# Mutating a minibinder against a PD(D/E)XK endonuclease domain

The target is a PD(D/E)XK endonuclease domain-containing protein from Haloarculaceae.

Target sequence: MGRNQGHVDGELAEFAVAAALVSNGCRVSYTHGEYKYDLVADADDELLRVQVKKANRDTDTPWKYRLFTDQYDEGQVDLFAGYIPESGETFYATADEVGSEFRINAKSGEEMNEHNRDLAKLVGEYTFERAVSRLRENELTEGGT

Starting binder: MSKEDREYIEKFMKALVKYKGTPQEEILVDTFQDYFDKNGKSLDAKELRKVSKKAVEKVEAAQ

Modelled complex:
């Protein structure tokens, strides 16, 4: 007898990210219908299209998380927002940064990096403010490609 | 955003972690969903404080 846990998990991630965005100074609106993004974040009168994803924990390394993106989300999303249910952390990446595979370490993994000396991404480096800065920098340098 | 707003929002965020995978998790979701059904689908700090407080109180009362 299953409960509709998949819907609960998705809605929780959306509400958690919405709360985090408001804490970052945004006004947030939810989309209705068949949009590729879940939220619109109003950041200083710039409207950002945000797709919310629950981050999936790596089976072997409990501080590593991954975003799985749908190829149909590209081009219609400004930011992906990841929610880590085990810690409550949120992180934000531009659509260009996510690509086909995006791996990131929760804060708990920061102290564990001695054994993983690769250039690991850390949630502390993927804050909303920094992601918006990277998005705006890309727009200024690329001019829309 | 006020100190009081931050405290209630933090309580809600902590409750999401605490009640992960329990029946109380649905109470948190249902409270937010009911709020948006009645009040529209936008959110600022004062609205978030109200719904966060309500969600936390409902979960605590259900124990």
């Amino acid at each position: 007898m299953g409960r509709n846990q998949g819907h609960v998990d998705g809605e929780l991630a959306e509400f958690a990210v919405a709360a985090a965005l408001v804490s970052n100074g945004c006004r947030v609106s939810y989309t209705h219908g068949e949009y590729k993004y879940d939220l619109v974040a109003d950041a200083d009168d710039e409207l950002l299209r945000v797709q919310v994803k629950k981050a999936n924990r790596d089976t072997d390394t409990p501080w590593k998380y991954r975003l799985f993106t749908d190829q149909y989300d590209e081009g219609q999303v400004d930011l992906f927002a990841g929610y880590i249910p085990e810690s409550g952390e949120t992180f934000y990446a531009t659509a260009d940064e996510v690509g086909s595979e995006f791996r990131i370490n929760a804060k708990s993994g920061e102290e564990m990096n001695e054994h993983n000396r690769d250039l690991a991404k850390l949630v502390g480096e993927y804050t909303f403010e920094r992601a918006v800065s990277r998005l705006r920098e890309n727009e200024l340098t690329e001019g829309g490609t | 955003m006020s100190k009081e707003d931050r405290e209630y929002i933090e309580k809600f965020m902590k409750a999401l972690v605490k009640y992960k995978g329990t029946p109380q998790e649905e109470i948190l979701v249902d409270t937010f969903q009911d709020y948006f059904d009645k009040n529209g689908k936008s959110l600022d700090a004062k609205e978030l404080r109200k719904v966060s407080k309500k969600a936390v109180e409902k979960v605590e009362a259900a124990q």

All structures here are predicted, and every binding outcome is computed from them rather than measured.

## Trial 1: arginine 6 to asparagine, aspartate 44 to asparagine

The pair brings a predicted loss in binding, with no reliable placement of the binder. In the starting design, Arg6 in helix 1 only grazes the target's Ser23, while Asp44, in a loop, forms a salt bridge with the target's Arg27. Neutral asparagine cannot keep that charge pairing, which may contribute. The starting design stays.

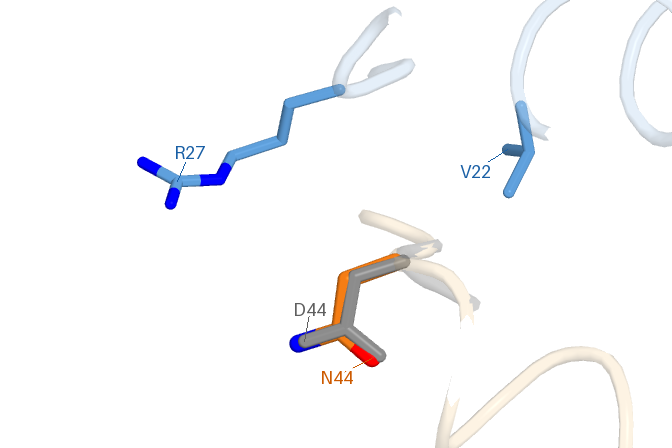
Aspartate 44 to asparagine near the target's Val22 and Arg27, with the old side chain gray, the new one orange and target residues blue. In every panel, a dashed line is a polar contact in that particular model; the text counts only contacts that most of the models share.

## Trial 2: valine 29 to phenylalanine, phenylalanine 36 to arginine

These helix 2 mutations give a predicted gain. Val29 touches the target's Glu11 and Leu12, and the larger ring extends that reach to Arg3, Val8 and Phe15. Arg36 keeps its predecessor's packing against the target's Phe15 and Tyr30 and adds salt bridges to Glu11 and Glu14. Either change could explain the gain, which comes despite some lost packing elsewhere. Both are carried forward.

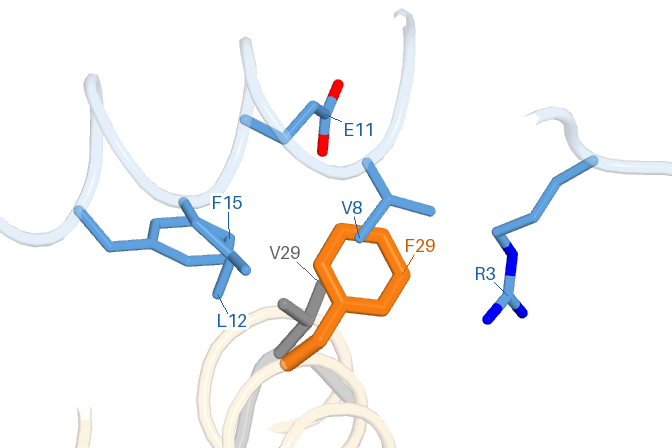
Valine 29 to phenylalanine among the target's Arg3, Val8, Glu11, Leu12 and Phe15.

## Trial 3: valine 17 to threonine, leucine 48 to proline

A large predicted loss follows, and the binder's position becomes uncertain. In the best design so far, Val17 in helix 1 rests on the target's Ser87, and Leu48 in helix 3 covers its Ala19 and Val22. Proline lacks a backbone hydrogen-bond donor and may distort helix 3, though the more polar threonine could also matter. Neither is kept.

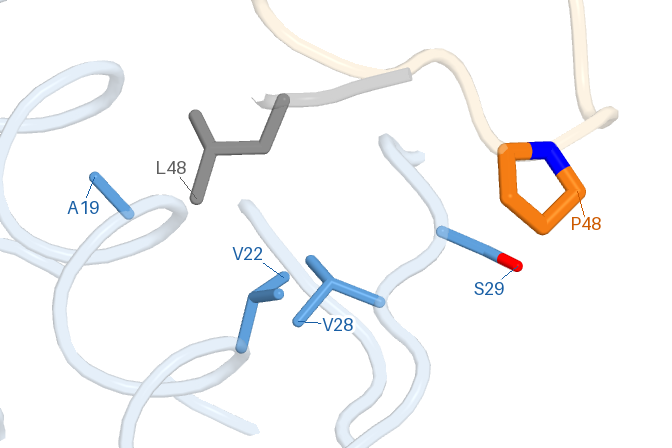
Leucine 48 to proline, laid onto the earlier pose beside the target's Ala19 and Val22.

## Trial 4: phenylalanine 12 to leucine, lysine 20 to tyrosine

The result is a predicted gain. In helix 1, the binder's Phe12 hardly reaches the target's Phe15, whereas leucine packs against it. The binder's Leu48 and Val51 also meet that ring now, as Phe29 and Arg36 leave it. In the loop, Tyr20 gives up lysine's salt bridge to the target's Glu86 and lies against both Pro85 and Glu86. Better packing at either site may outweigh the lost charge pair, and both mutations join the best design so far.

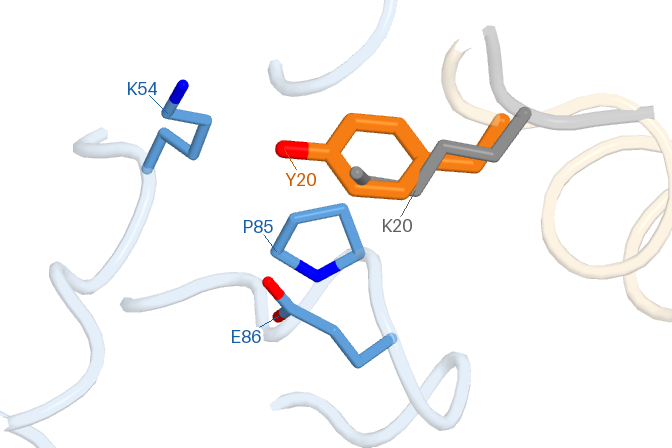
Lysine 20 to tyrosine beside the target's Lys54, Pro85 and Glu86.

## Trial 5: glutamate 25 to leucine, leucine 28 to valine

Here the outcome is a predicted loss. Glu25 in helix 2 hydrogen-bonds to the target's Gln5 and touches its Leu12, but sits near the like charge of Asp9. Leucine removes both the repulsion and the hydrogen bond, keeping only the packing. Nearby, Val28 trades a faint contact with the target's Leu12 for packing on Phe15. The missing hydrogen bond may be responsible, as may contacts lost by the binder's Val17, Tyr20 and Phe29. The pair is dropped.

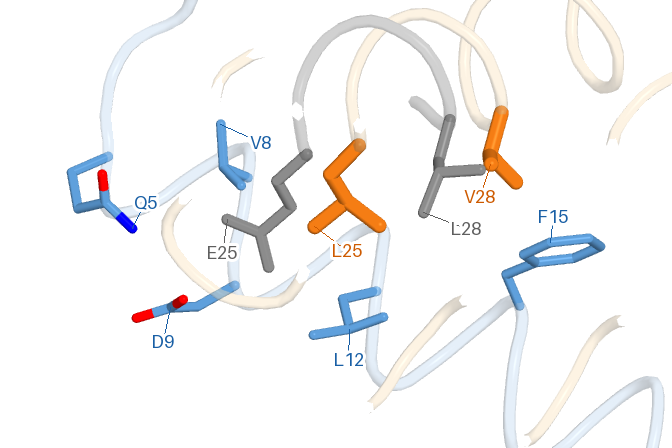
Glutamate 25 to leucine and leucine 28 to valine, with the target's Gln5, Asp9, Leu12 and Phe15.

## Trial 6: valine 17 to glutamine, phenylalanine 29 to methionine

Together these produce a predicted loss. Gln17 adds a hydrogen bond to the backbone of the target's Glu86 and packs along Glu86, Ser87 and Gly88. Met29, however, gives up the target's Arg3, His7 and Val8 while picking up Phe15. The binder's Glu25 also loses its hydrogen bond, and Glu26 its salt bridge to the target's Arg3. Weaker anchoring of helix 2 plausibly outweighs what glutamine adds, and neither mutation stays.

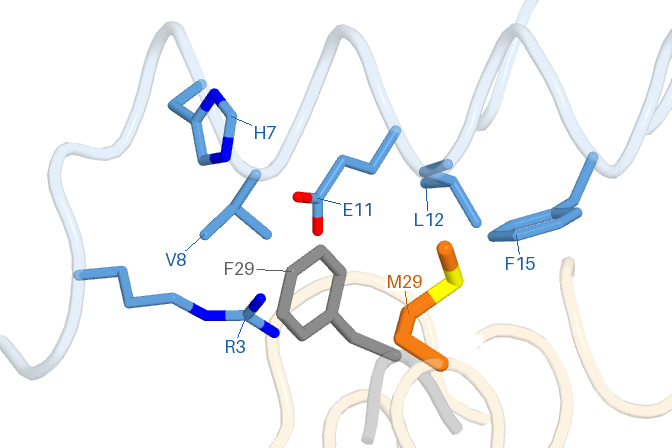
Phenylalanine 29 to methionine near the target's Arg3, His7, Val8, Glu11, Leu12 and Phe15.

## Trial 7: leucine 16 to isoleucine, arginine 36 to phenylalanine

This combination gives a large predicted loss. Leu16 in helix 1 packs against the target's Ala16, but isoleucine, which branches closer to the backbone, only brushes Phe15 and Tyr83. Phe36 exchanges the salt bridge to the target's Glu11 for contact with Phe15 and keeps Tyr30. This trial alone cannot separate the two effects, and the best design so far is unchanged.

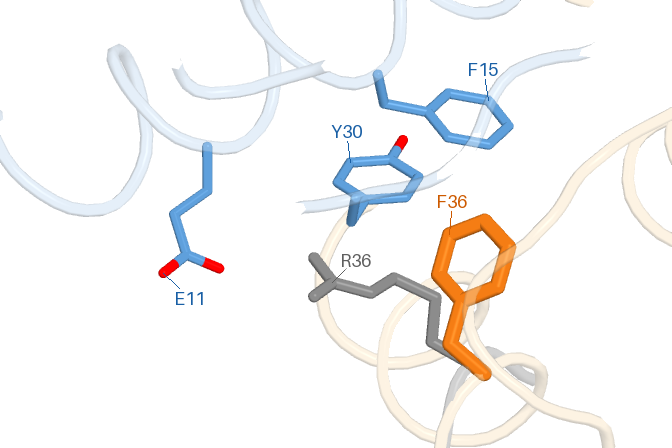
Arginine 36 to phenylalanine beside the target's Glu11, Phe15 and Tyr30.

## Trial 8: leucine 12 to glutamine, glutamate 25 to valine, glutamate 26 to methionine

The predicted loss is large, with no dependable model of the complex. Glutamine puts a polar group where the binder's Leu12 meets the target's Phe15. In helix 2, valine and methionine cannot reproduce the hydrogen bond to the target's Gln5 or the salt bridge to its Arg3. Any of these could contribute, and all are discarded.

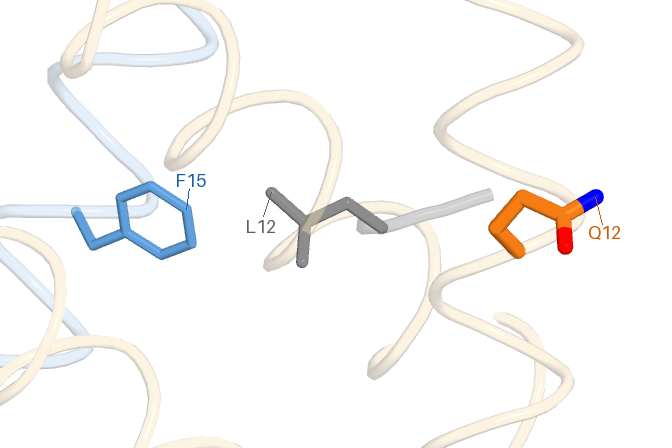
Leucine 12 to glutamine, laid onto the earlier pose next to the target's Phe15.

## Trial 9: phenylalanine 32 to valine, leucine 43 to tyrosine

The variant shows a large predicted loss and shifts on the target. Phe32 in helix 2 had packed against the target's Phe15 and Tyr30. Leu43, in a loop, had touched Tyr30 and formed a backbone hydrogen bond with the target's Val28. Neither replacement holds a consistent contact. Valine may leave a gap, and tyrosine may be too bulky for the loop to lie against the target's strand. Both original residues remain.

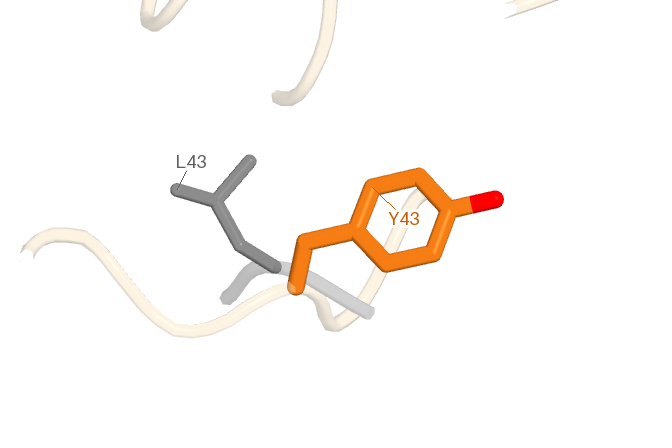
Leucine 43 to tyrosine, with the old binder laid onto the new pose and no target residue close enough to draw.

## Trial 10: leucine 12 to glycine, leucine 16 to valine, glutamate 26 to arginine

These mutations cause a large predicted loss and leave the binding mode unresolved. The smaller residues strip hydrophobic bulk from the face of helix 1 that meets the target's Phe15 and Ala16, and glycine tends to loosen helices. Arg26 also puts a positive charge where glutamate paired with the target's Arg3. Their shares are unknown, and none is kept.

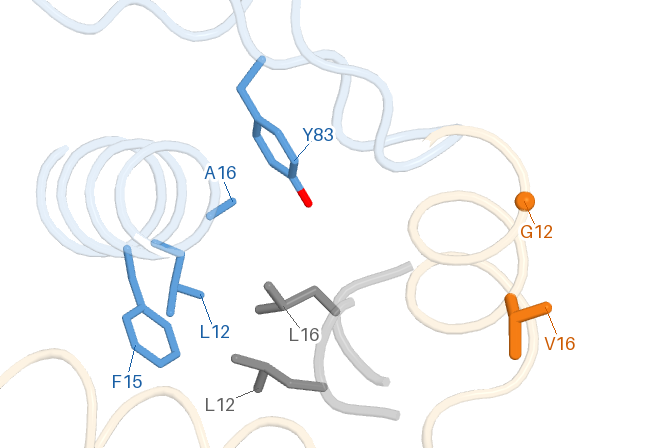
Leucine 16 to valine and leucine 12 to glycine, laid onto the earlier pose by the target's Leu12, Phe15, Ala16 and Tyr83.

## Trial 11: leucine 16 to glycine, leucine 43 to valine, alanine 45 to serine

A large predicted loss results, without a trustworthy pose. Glycine removes the side chain that meets the target's Ala16, and valine shortens the one that reaches its Tyr30. Ala45 in helix 3 only skims the target's Val22, so the two leucines are the likelier sources of the loss. The best design so far stands.

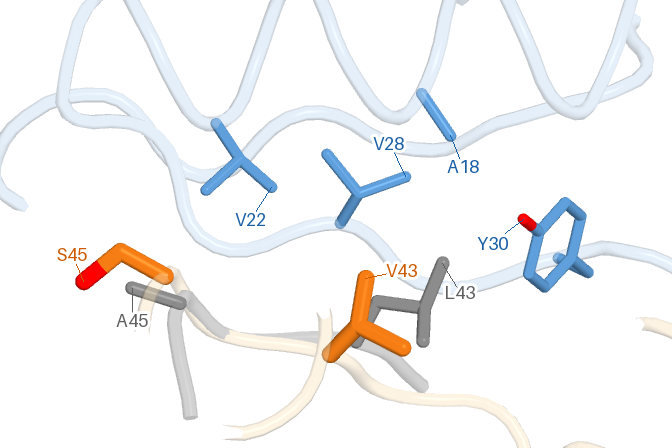
Leucine 43 to valine and alanine 45 to serine near the target's Ala18, Val22, Val28 and Tyr30.

## Trial 12: glutamate 25 to glutamine, aspartate 30 to tyrosine

This pair in helix 2 leads to a large predicted loss, and no convincing complex emerges. Glutamine could in principle still hydrogen-bond to the target's Gln5, but tyrosine cannot replace the salt bridge from Asp30 to the target's Arg3. Removing two negative charges near that arginine may matter, though the contacts do not settle it. Both acids stay.

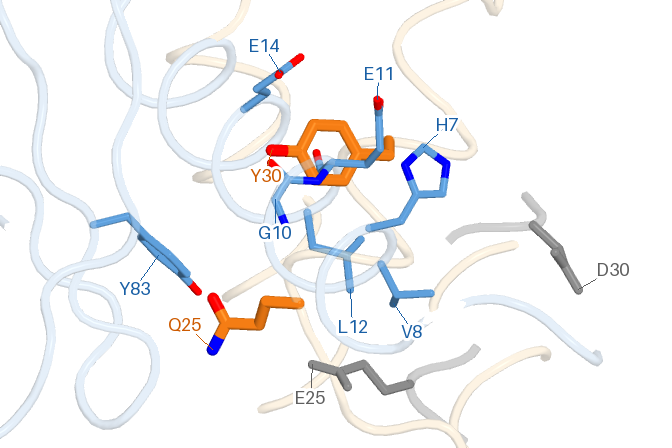
Glutamate 25 to glutamine and aspartate 30 to tyrosine, laid onto the earlier pose near the target's His7, Val8, Glu11 and Leu12.

## Trial 13: leucine 28 to lysine, arginine 36 to alanine

The outcome is a large predicted loss, with the binder's placement in doubt. Leu28 makes only slight contact with the target's Leu12, but lysine may bring a charge into hydrophobic surroundings. Alanine is too short to reach the target's Glu11 and Tyr30 as Arg36 does. Neither mutation is carried forward.

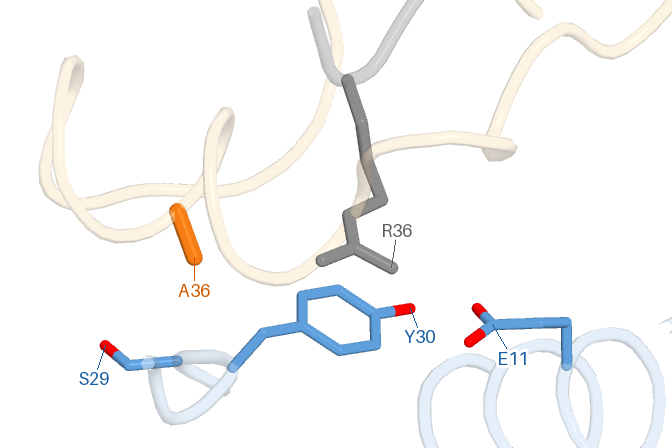
Arginine 36 to alanine, laid onto the earlier pose beside the target's Glu11, Ser29 and Tyr30.

## Trial 14: leucine 12 to valine, tyrosine 20 to alanine

Shrinking these side chains brings a large predicted loss and no reliable pose. Valine may fall short of the target's Phe15, and alanine lacks the ring that covers its Pro85 and Glu86. Reduced packing at either site could be the cause, so the best design so far retains leucine and tyrosine.

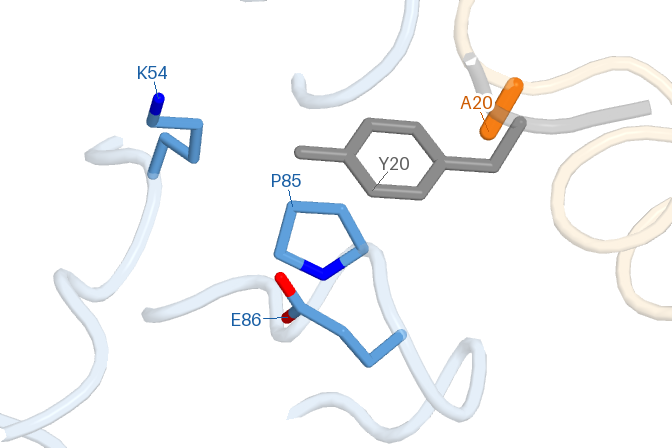
Tyrosine 20 to alanine near the target's Lys54, Pro85 and Glu86.

## Trial 15: methionine 13 to glutamine, arginine 36 to phenylalanine, leucine 48 to alanine

The three mutations yield a predicted gain. Gln13 in helix 1 loses methionine's contact with the target's Ala16. Ala48 keeps the target's Val22 but releases Phe15 and Ala19, and the binder's Ile9 now packs on Ala19. Phe36 lies against the target's Phe15 and Tyr30, giving up the bridge to Glu11, while the binder's Glu26 loses its bridge to Arg3.

The contacts do not readily explain the gain, although smaller side chains may let the helices settle closer. Since Phe36 is tolerated here, isoleucine 16 becomes the likelier cause of the loss in trial 7. All three mutations are kept.

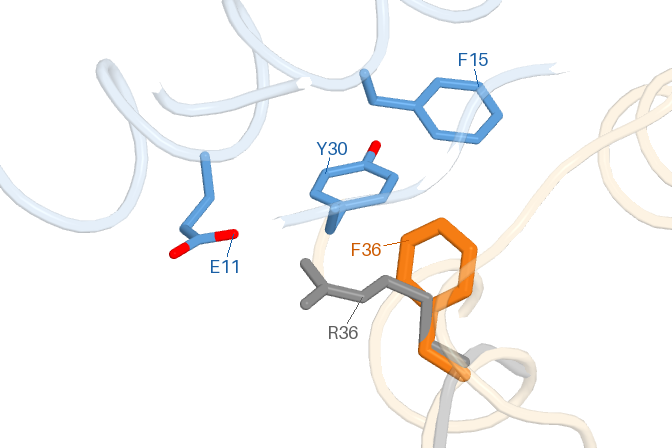
Arginine 36 to phenylalanine with the target's Glu11, Phe15 and Tyr30.

## Trial 16: isoleucine 9 to glycine, phenylalanine 29 to leucine

These changes give a large predicted loss. Glycine abandons the contact with the target's Ala19 and may weaken helix 1. Leu29 keeps the target's Arg3, Val8 and Glu11 and exchanges His7 for Leu12. That modest change points toward glycine as the main cause, without proving it. The variant is dropped despite a new hydrogen bond from the binder's Gln13 to the backbone of the target's Ser87.

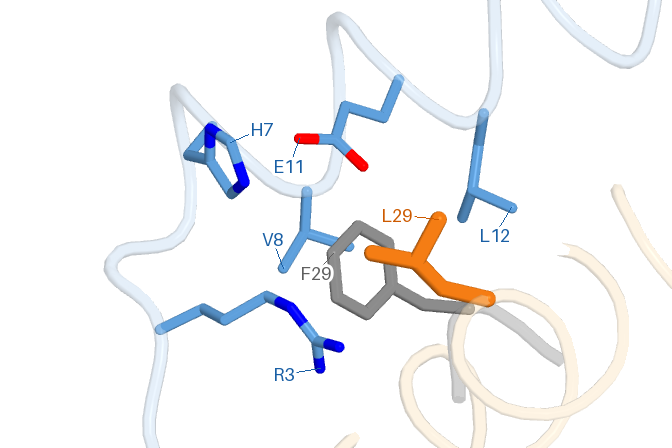
Phenylalanine 29 to leucine among the target's Arg3, His7, Val8, Glu11 and Leu12.

## The final design

The best design overall comes from trial 15, with a confidently modelled interface and a large predicted gain over the start. It carries Leu12, Gln13, Tyr20, Phe29 and Ala48, while position 36 has returned to phenylalanine.

Final binder: MSKEDREYIEKLQKALVKYYGTPQEEILFDTFQDYFDKNGKSLDAKEARKVSKKAVEKVEAAQ

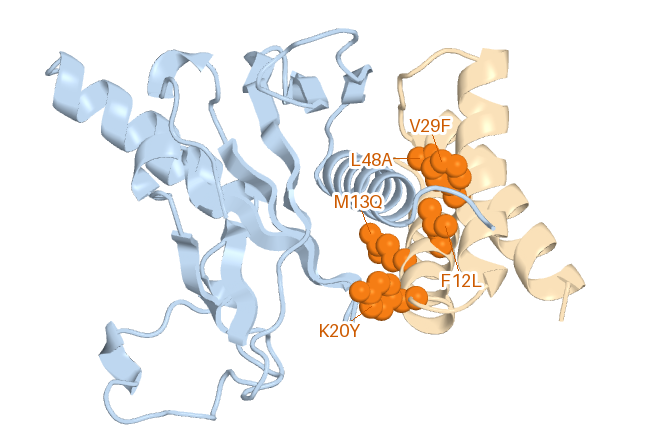
The final complex, with the target pale blue, the binder pale orange and side chains that differ from the start as orange spheres.

## What this target wants

The predictions favor hydrophobic cover around the target's Phe15, supplied by the binder's Leu12, Phe32, Phe36, Leu43 and Val51. Along the same target helix, they favor the binder's Leu16 against Ala16, Ile9 against Ala19 and a broad ring at position 29 spanning Arg3, His7, Val8 and Glu11. Position 36 accepts arginine or phenylalanine, both of which reach the target's Tyr30, and alanine suffices at 48.

At the edges, the favored design lays Tyr20 over the target's Pro85 and Glu86. It keeps Glu25 hydrogen-bonded to the target's Gln5, Asp30 paired with Arg3 and Asp44 against Arg27. The backbones of the binder's Lys41 and Leu43 hydrogen-bond to the target's Tyr30 and Val28.

The predictions disfavor glycine or proline in the contacting helices, shrinking binder positions 12, 16, 32 or 43 to valine, and replacing the acids at 25, 30 or 44. Because every trial combines mutations, these preferences are inferences, best supported where several trials agree, as at positions 12, 16 and 25.